Interviewer: The target is a helix-turn-helix protein from Bacteroidota: MTEENTFLYSIGRNIAKLRRKKGLSQLDVCAEIKMEKPNLSSIENGRQNVTSLTLLKIAKAIGVEVKEFFEI

The starting antibody Fv, numbered sequentially along each chain, is: VH: QVQLVQSGAEVKKPGSSVKVSCKASGGTFDDDNVHWVRQAPGQGLEWMGEIIFSNLATDYNQRFKGRVTITADESTSTAYMELSSLRSEDTAVYYCAREDFDVVSFVLDIWGQGTLVTVSS VL: DIVMTQTPLSLSVTPGQPASISCRSSQSLVLFGGLIVLHWYLQKPGQSPQLLIYEVSNRFSGVPDRFSGSGSGTDFTLKISRVEAEDVGVYYCMQSLNHRITFGQGTKLEIK

The predicted pose of the binder on its target:
């Protein structure tokens, strides 16, 4: 497993954790930011490198700050 | 009340292949990851691989050296695991399990009933 | 692969007494962003595994509060405050750091 893949996986899993803590489904977030569900699934599984602007959209839809995706 | 229903027990000869199915009943796999885990008689759990149903991406345990192929049929909410070049050591109960990102993230929360595959001469 | 080591491998407990199972990982299970991907499963005799505790300490739906989990980094513990007859089976820890899931060897719990 490459360091890049582990990094993307960590971010994706933390996104999913924060979304779940807010009681939101993937579909709830996708509807808010007009994203296809397979795309959010790929992001949450760490299989897609995403822009910082995409992370911002997801954070706003979840109701968290982008920095929370990176907190230990 | 989602259930994972697996295909029935099989008896196979060494060198042959087996394909086990896993169907979601009372729901769909849509955005779920489906994992395959096996358990040899009297032994622990061994992860074989996964498929992400939404994009069909797969990842495999390299211990199987390319003998495992995991596929999915989205229209029937069914995942498949095929194990080739069977050996007697492959005798095990094969489970499918769901990883649901919408309910319980990153854990295997629902398991199929298991499929006994017996490999004997 | 991440090696998960459980101790003990077998445990015989008088009903009503506590039980404790240890799980150690060969590397940290803390993801970037603080998520700890260590989970516990119970496989009762003749059944499929069932989720017991997720992300170290969270009880899955329907799991009695006599089950608790703790730990950090590489060292994790499952505790049963008062063992009941229905708790017999094999307990597994599982890590899900990146896509390569591994299980501990299992700890068989029996009633004396």
């Amino acid at each position: 497993m490459t360091e890049e893949n582990t990094f993307l996986y960590s971010i994706g899993r933390n996104i999913a954790k924060l979304r779940r803590k807010k009681g939101l489904s993937q579909l709830d977030v996708c509807a808010e930011i007009k994203m296809e569900k397979p795309n959010l699934s790929s992001i949450e599984n760490g299989r897609q490198n995403v822009t910082s602007l995409t992370l911002l959209k997801i954070a706003k839809a979840i109701g968290v700050e982008v920095k929370e995706f990176f907190e230990i | 009340q989602v259930q994972l229903v697996q295909s029935g027990a099989e008896v196979k000869k060494p060198g042959s292949s087996v394909k086990v199915s896993c169907k979601a009943s009372g729901g769909t796999f849509d955005d779920d990851n489906v994992h395959w885990v096996r358990q040899a008689p009297g032994q622990g759990l061994e992860w074989m691989g996964e498929i992400i149903f939404s994009n069909l991406a797969t990842d495999y345990n390299q211990r199987f050296k390319g003998r495992v192929t995991i596929t999915a049929d989205e229209s029937t909410s069914t995942a498949y695991m095929e194990l080739s070049s069977l050996r007697s050591e492959d005798t095990a109960v094969y489970y499918c399990a769901r990883e649901d990102f919408d309910v319980v993230s990153f854990v295997l929360d629902i398991w199929g009933q298991g499929t006994l595959v017996t490999v004997s001469s | 692969d991440i090696v998960m080591t459980q101790t003990p491998l077998s445990l015989s407990v008088t009903p009503g007494q506590p039980a404790s199972i240890s799980c150690r990982s060969s590397q940290s299970l803390v993801l970037f962003g603080g998520l700890i991907v260590l989970h516990w499963y119970l496989q009762k005799p003749g059944q499929s595994p069932q989720l017991l505790i997720y992300e170290v300490s969270n009880r899955f739906s329907g799991v009695p509060d006599r089950f608790s989990g703790s730990g950090s980094g590489t060292d994790f513990t499952l505790k049963i405050s008062r063992v009941e007859a229905e708790d017999v089976g094999v307990y597994y820890c599982m890590q899900s750091l990146n896509h390569r899931i591994t299980f501990g060897q299992g700890t068989k719990l029996e009633i004396k």

Designer: Every structure and every effect of a mutation here is inferred from computational predictions, not measured.

Interviewer: Rate heavy-chain S105I and F106R with light-chain H99W as positive, negative, or null for affinity.

Designer: Null, by prediction, so the start remains the parent sequence. Heavy-chain Arg106 trades phenylalanine's packing against target Arg13 for a hydrogen bond to Tyr9, and Ile105 loses serine's faint contacts. Light-chain Trp99 keeps the hydrogen bond to the target's Asn45 backbone but shifts its packing to Asn5 and Arg47. These exchanges may cancel out.

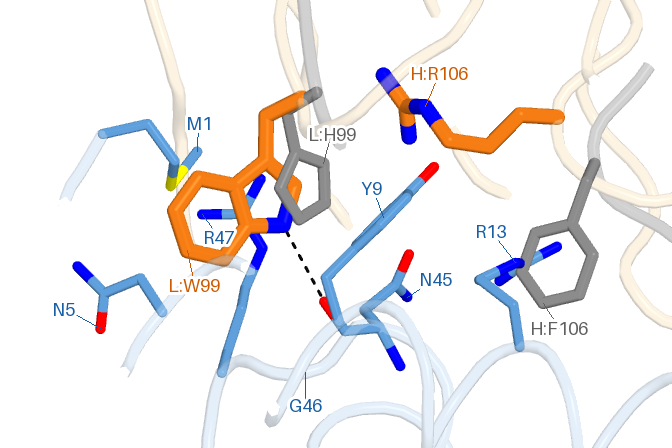
Light-chain H99W and heavy-chain F106R, with old side chains gray, new ones orange, and target residues including Tyr9, Arg13 and Asn45 blue. Only one of the repeated predictions is pictured each time, with dashes for its possible hydrogen bonds; some don't hold up in repeat predictions, and the text doesn't count them.

Interviewer: Would heavy-chain E99D, F101P and F106A leave the antibody binding any differently?

Designer: Yes, far more strongly in the prediction, and this becomes the parent sequence. Asp99 keeps the salt bridge to target Arg13, Pro101 rests against target Arg20 instead of Ala16 and Asn45, and Ala106 only grazes the surface. Heavy-chain Asp31 gains a salt bridge to target Arg20, though it also nears the like-charged Glu44. Smaller side chains may let CDR-H3 settle better, but no single mutation can take the credit.

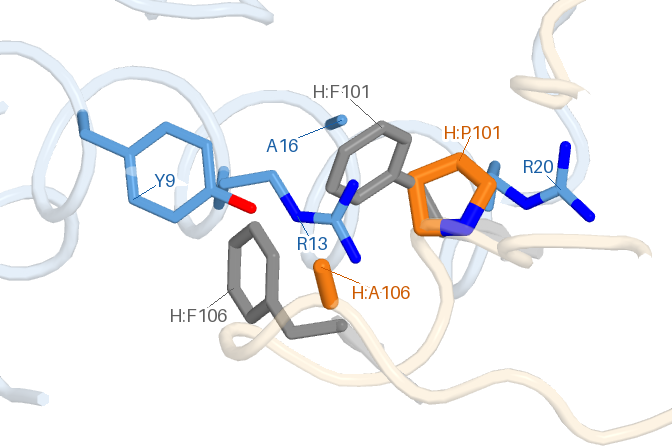
Heavy-chain F101P and F106A near target Tyr9, Arg13, Ala16 and Arg20, with the old binder laid onto the new pose.

Interviewer: Rate heavy-chain S54G and T58V with light-chain L31Y: helps, hurts, or neutral?

Designer: Hurts, as modelled. Glycine lacks the hydroxyl with which Ser54 hydrogen-bonds to target Gln26 and Ser41, and heavy-chain Asn55 loses its bond to Ser41 too. Position 58 stays peripheral, while light-chain Tyr31 adds contact with target Tyr9. The lost polar bonds may outweigh that gain.

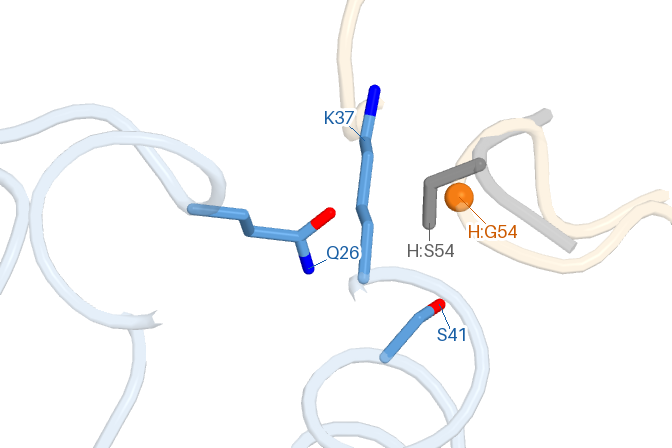
Heavy-chain S54G beside target Gln26, Lys37 and Ser41.

Interviewer: Is heavy-chain A57K with light-chain L31W and G33Q an upgrade?

Designer: No, a large predicted downgrade, with no reliable pose from which to read new contacts. In the parent sequence, Ala57 lies near target Arg47, which could repel lysine. Light-chain Leu31 sits against target Thr6 and Gly33 skims target Ile72, so larger residues might crowd them.

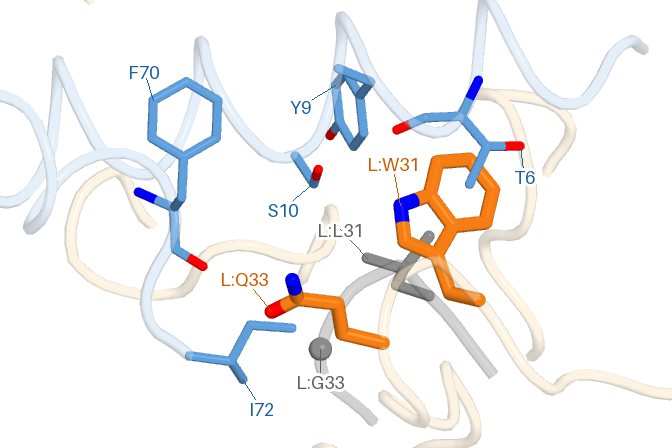
Light-chain L31W and G33Q near target Thr6, Tyr9 and Ile72.

Interviewer: Is heavy-chain I52V with light-chain N98S likely to make the binder stickier?

Designer: No, predicted binding is essentially unchanged, and neither mutation is kept. Val52 retains isoleucine's contact with target Asn45 but loses Arg47, which heavy-chain Ala57 and light-chain His99 pick up, perhaps compensating. Ser98 lies against target Met1, as asparagine does.

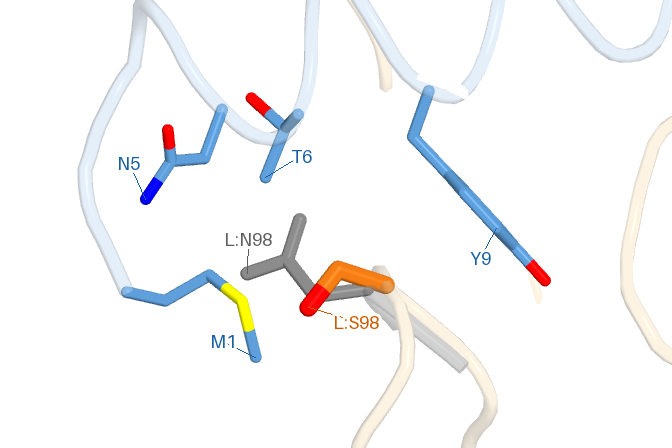
Light-chain N98S near target Met1, Asn5, Thr6 and Tyr9.

Interviewer: Does the heavy-chain S54I and D100Y variant retain less affinity than the parent sequence?

Designer: Yes, it is predicted to retain far less. Isoleucine cannot make Ser54's hydrogen bonds to target Gln26 and Ser41, and tyrosine cannot make Asp100's salt bridge to target Arg20. The variant's placement is too uncertain to show which matters.

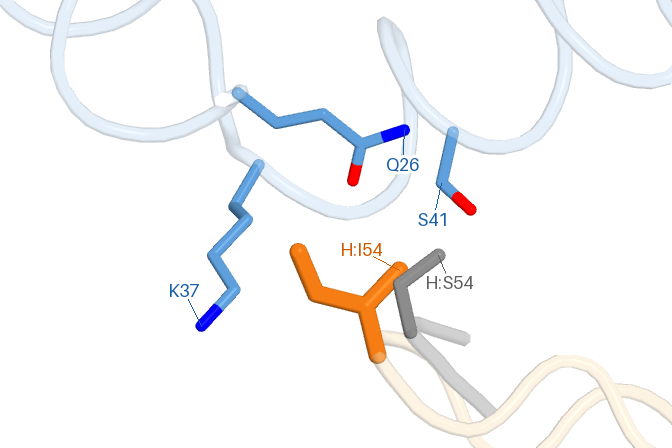
Heavy-chain S54I with target Gln26, Lys37 and Ser41.

Interviewer: Are heavy-chain D99W and D102Q positive, negative, or null for affinity?

Designer: Strongly negative, by prediction. Asp99 and Asp102 pair with target Arg13 and Arg20 respectively, and this step removes both charges. No dependable pose emerges, but losing two partners for the arginines is a plausible cause.

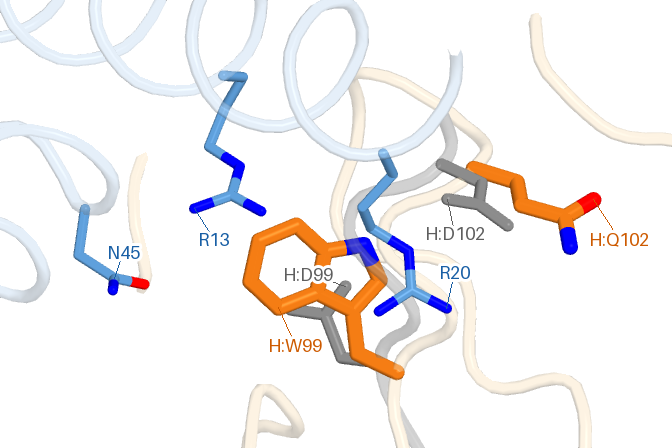
Heavy-chain D102Q and D99W near target Arg13, Arg20 and Asn45.

Interviewer: Would heavy-chain D31S, A106L and V107Y change how the antibody binds?

Designer: Yes, it is expected to bind far more weakly, and its position is unresolved. Asp31 bridges to target Arg19 and Arg20, which neutral serine cannot match. Ala106 and Val107 only brush target Arg13, so added bulk there might also displace the loop.

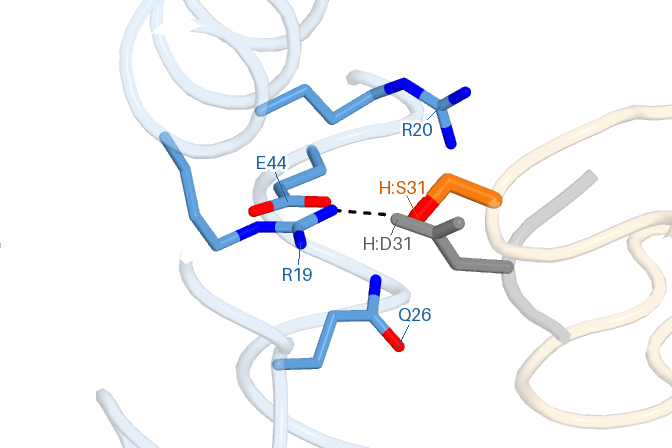
Heavy-chain D31S among target Arg19, Arg20, Gln26 and Glu44.

Interviewer: Rate heavy-chain I52T and N55Y: helps, hurts, or neutral?

Designer: Hurts, in the prediction. Thr52 replaces packing against target Arg47 with a hydrogen bond. Tyr55 still meets target Pro38 and reaches Ser42 and Arg47, but gives up asparagine's hydrogen bond to Ser41. Target Arg47 also switches its salt bridge from heavy-chain Glu50 to Asp59. The Ser41 bond may be worth more than the new contacts.

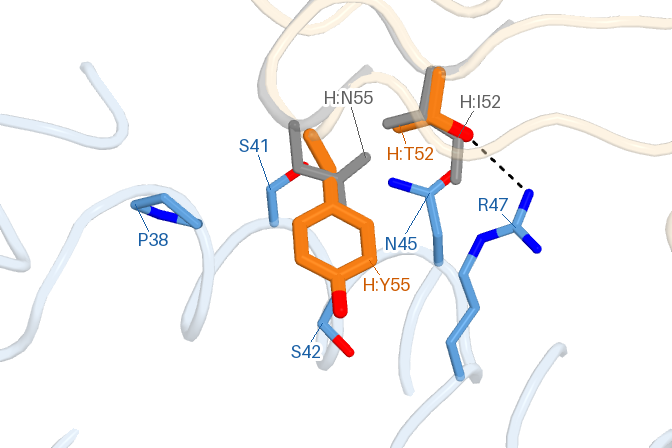
Heavy-chain N55Y and I52T near target Pro38, Ser41, Asn45 and Arg47.

Interviewer: Is heavy-chain A106F with light-chain H99G an upgrade?

Designer: No, a computed downgrade. Phe106 presses against target Tyr9 and Arg13, which alanine hardly reaches, while Gly99 gives up most of histidine's contact with Tyr9. Heavy-chain Asp32 and Asp100 lose their salt bridges to target Arg20, and heavy-chain Val104 leaves target Ile72. The ring may gain local contact by shifting the rest of its loop.

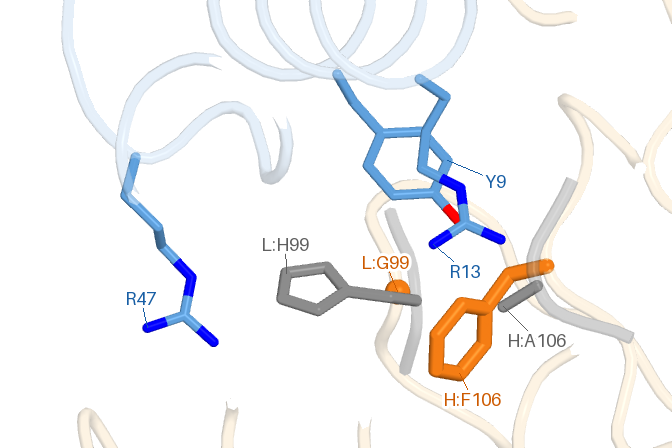
Heavy-chain A106F and light-chain H99G near target Tyr9, Arg13 and Arg47.

Interviewer: Are heavy-chain D30W, D99Y and P101T likely to make the binder stickier?

Designer: No, it is predicted to be far less sticky, with no trustworthy pose. Asp30 only grazes target Lys37, but Asp99 pairs with target Arg13 and Pro101 leans on target Arg20. Losing that charge and proline's rigidity could both contribute.

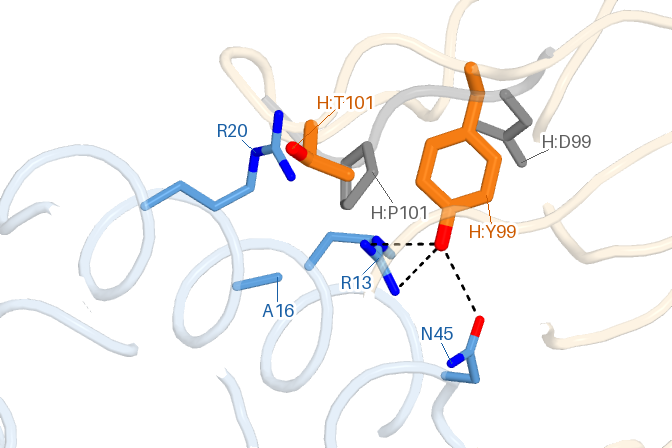
Heavy-chain P101T and D99Y near target Arg13, Ala16, Arg20 and Asn45.

Interviewer: Does the variant with heavy-chain S54Q and A106W and light-chain L31Q retain less affinity?

Designer: Yes, far less, as computed, and its contacts cannot be assigned. Glutamine may be too long for Ser54's place by target Gln26 and Ser41. Trp106 adds bulk near target Tyr9 and Arg13, and light-chain Gln31 replaces a leucine that sits against target Thr6.

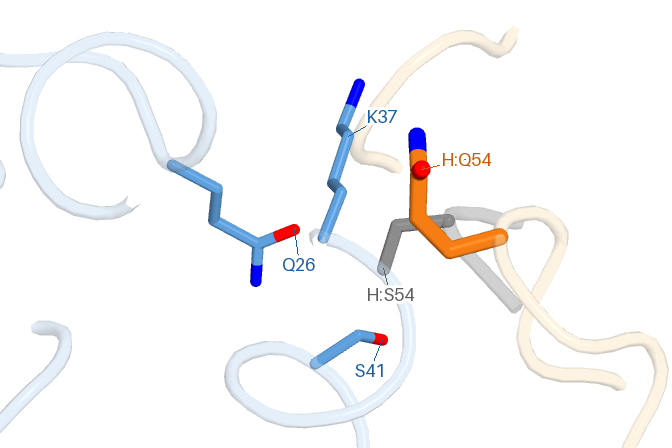
Heavy-chain S54Q beside target Gln26, Lys37 and Ser41.

Interviewer: Rate heavy-chain D102Y and A106W as positive, negative, or null.

Designer: Negative, according to the prediction. Tyr102 lies against target Arg20 and Lys21 but forfeits aspartate's salt bridge. Trp106 gains packing with target Tyr9 and Arg13, while heavy-chain Ser105 loses its backbone hydrogen bond to Arg13 and Val104 again leaves target Ile72. As with phenylalanine, a ring at 106 may unsettle its neighbours.

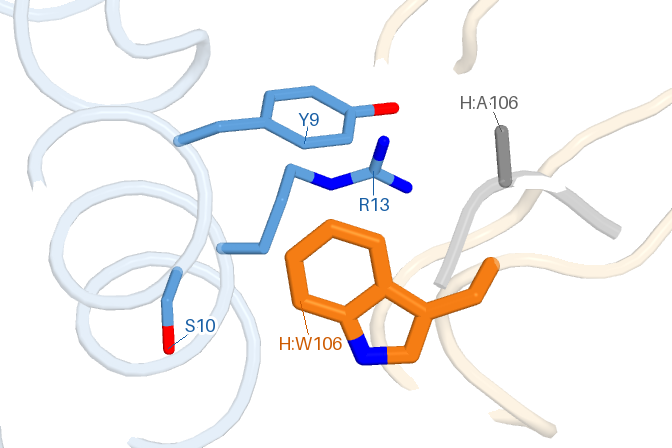
Heavy-chain A106W near target Tyr9, Ser10 and Arg13.

Interviewer: Would heavy-chain N55T and D102E leave the antibody binding any differently?

Designer: Yes, far more weakly, as modelled, though both mutations look mild. Asn55 fits against target Pro38 and hydrogen-bonds to Ser41, and Asp102 pairs with target Arg20. Polarity and charge are preserved, so length and shape may matter, but without a credible pose the cause stays open.

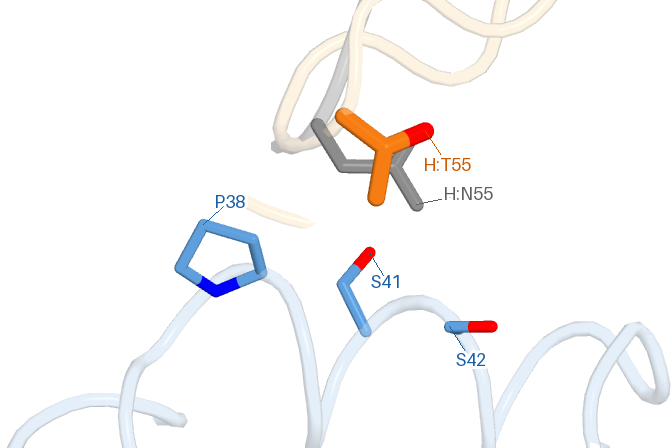
Heavy-chain N55T near target Pro38, Ser41 and Ser42.

Interviewer: Rate heavy-chain D100F with light-chain N98S: helps, hurts, or neutral?

Designer: Helps, by prediction, and both enter the parent sequence. Phe100 gives up the salt bridge to target Arg20 and Ser98 loses the packing against target Met1, so their own contacts do not explain the gain. It may be indirect: light-chain His99 gains a hydrogen bond to the target's Asn45 backbone, and heavy-chain Ala57 meets target Arg47, which now pairs with heavy-chain Asp59 instead of Glu50.

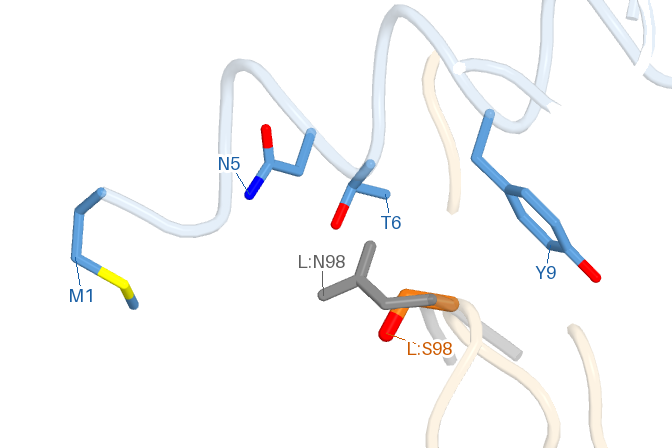
Light-chain N98S with target Met1, Asn5, Thr6 and Tyr9.

Interviewer: Is heavy-chain V104F with light-chain S98L an upgrade?

Designer: No, a steep predicted downgrade that leaves the pose uncertain. Val104 nestles among target Ser10, Asn14 and Ile72, with its backbone bonded to Arg13, and phenylalanine may not fit there. Ser98 only skims target Tyr9, though leucine could share the blame.

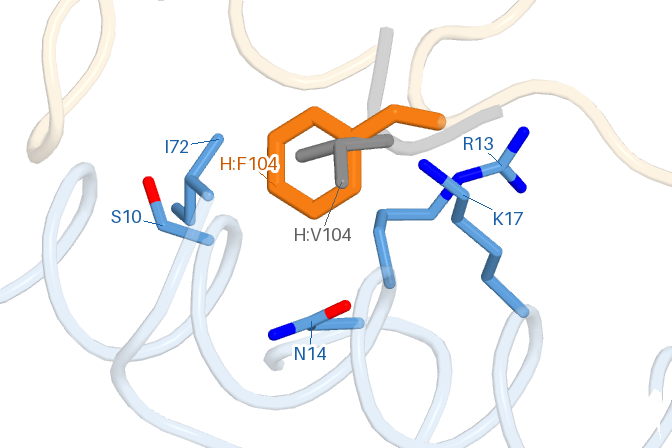
Heavy-chain V104F among target Ser10, Arg13, Asn14 and Ile72.

Interviewer: Are heavy-chain S54Q, V104E and A106D likely to make the binder stickier?

Designer: No, far less sticky in the prediction, with no reliable placement. Acids near target Arg13 might seem attractive, but burying a charge in Val104's place is probably costly, and the same may apply at Ala106. Gln54 could also disrupt serine's bonds to target Gln26 and Ser41.

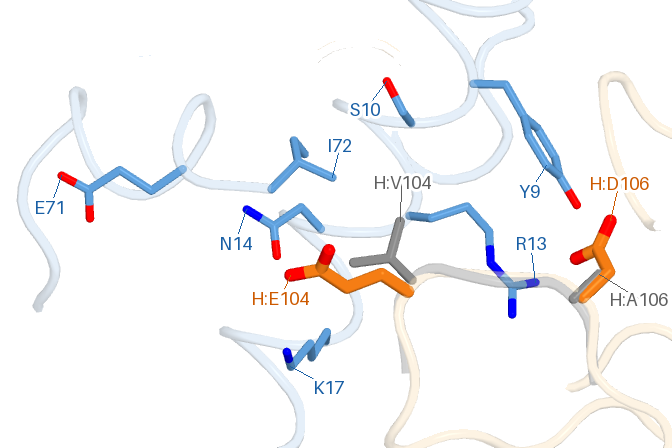
Heavy-chain V104E and A106D near target Tyr9, Arg13, Lys17 and Ile72, with the variant laid onto the earlier design's pose.

Interviewer: Does the light-chain F32Y and H99G variant retain less affinity than the parent sequence?

Designer: No, it is predicted to hold more, and both mutations are kept. Tyr32 preserves phenylalanine's packing with target Phe7, Ile11, Phe70 and Ile72, and adds a backbone hydrogen bond with Ser10. Gly99 loses histidine's bond to the target's Asn45 backbone, but light-chain Ser98 gains one to target Thr6, and heavy-chain Glu50 regains target Arg47. H99G also appears in a losing step with heavy-chain A106F, so its own effect is unclear.

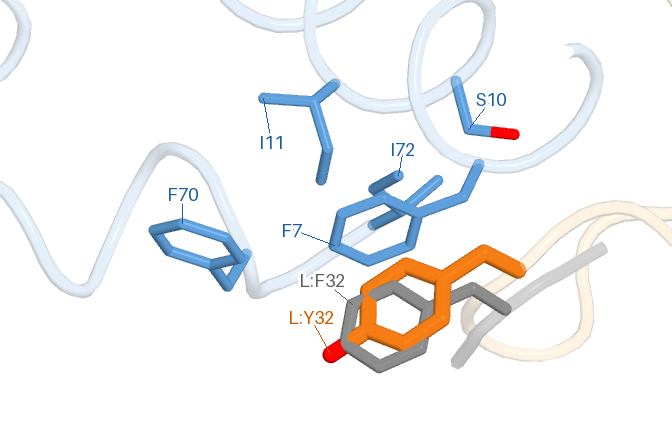
Light-chain F32Y among target Phe7, Ser10, Ile11, Phe70 and Ile72.

Interviewer: Which design ranks best overall?

Designer: The one carrying heavy-chain E99D, D100F, F101P and F106A with light-chain F32Y, N98S and H99G. It ranks far above the start, and its predicted interface is moderately confident: VH: QVQLVQSGAEVKKPGSSVKVSCKASGGTFDDDNVHWVRQAPGQGLEWMGEIIFSNLATDYNQRFKGRVTITADESTSTAYMELSSLRSEDTAVYYCARDFPDVVSAVLDIWGQGTLVTVSS VL: DIVMTQTPLSLSVTPGQPASISCRSSQSLVLYGGLIVLHWYLQKPGQSPQLLIYEVSNRFSGVPDRFSGSGSGTDFTLKISRVEAEDVGVYYCMQSLSGRITFGQGTKLEIK

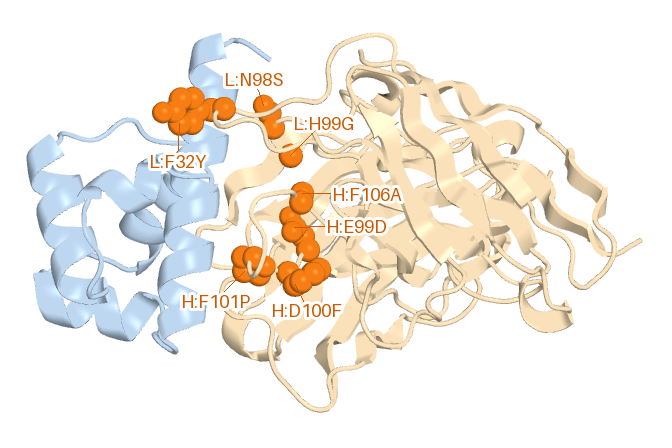
The whole final complex, with the target pale blue, the binder pale orange, and side chains that differ from the start as orange spheres.

Interviewer: What does this target want from a binder?

Designer: The predictions favor well-placed acids facing its basic residues: heavy-chain Asp99 for target Arg13, Asp31 for target Arg19 and Arg20, and Asp102 for Arg20, supported by Glu50 and Asp30 at target Arg47 and Lys37. The acid at heavy-chain 100 appears dispensable.

They also favor short polar residues at heavy-chain 54 and 55, beside target Ser41, and an aromatic ring at light-chain 32 on the target's hydrophobic patch around Phe7 and Phe70. Compact heavy-chain Pro101, Val104 and Ala106 seem to suit a loop whose backbone hydrogen-bonds to target Arg13.

They disfavor removing the central acids, replacing heavy-chain Ser54 or Asn55, and adding bulk or charge at heavy-chain 104 or 106. Because every step combines mutations, each of these preferences remains an inference.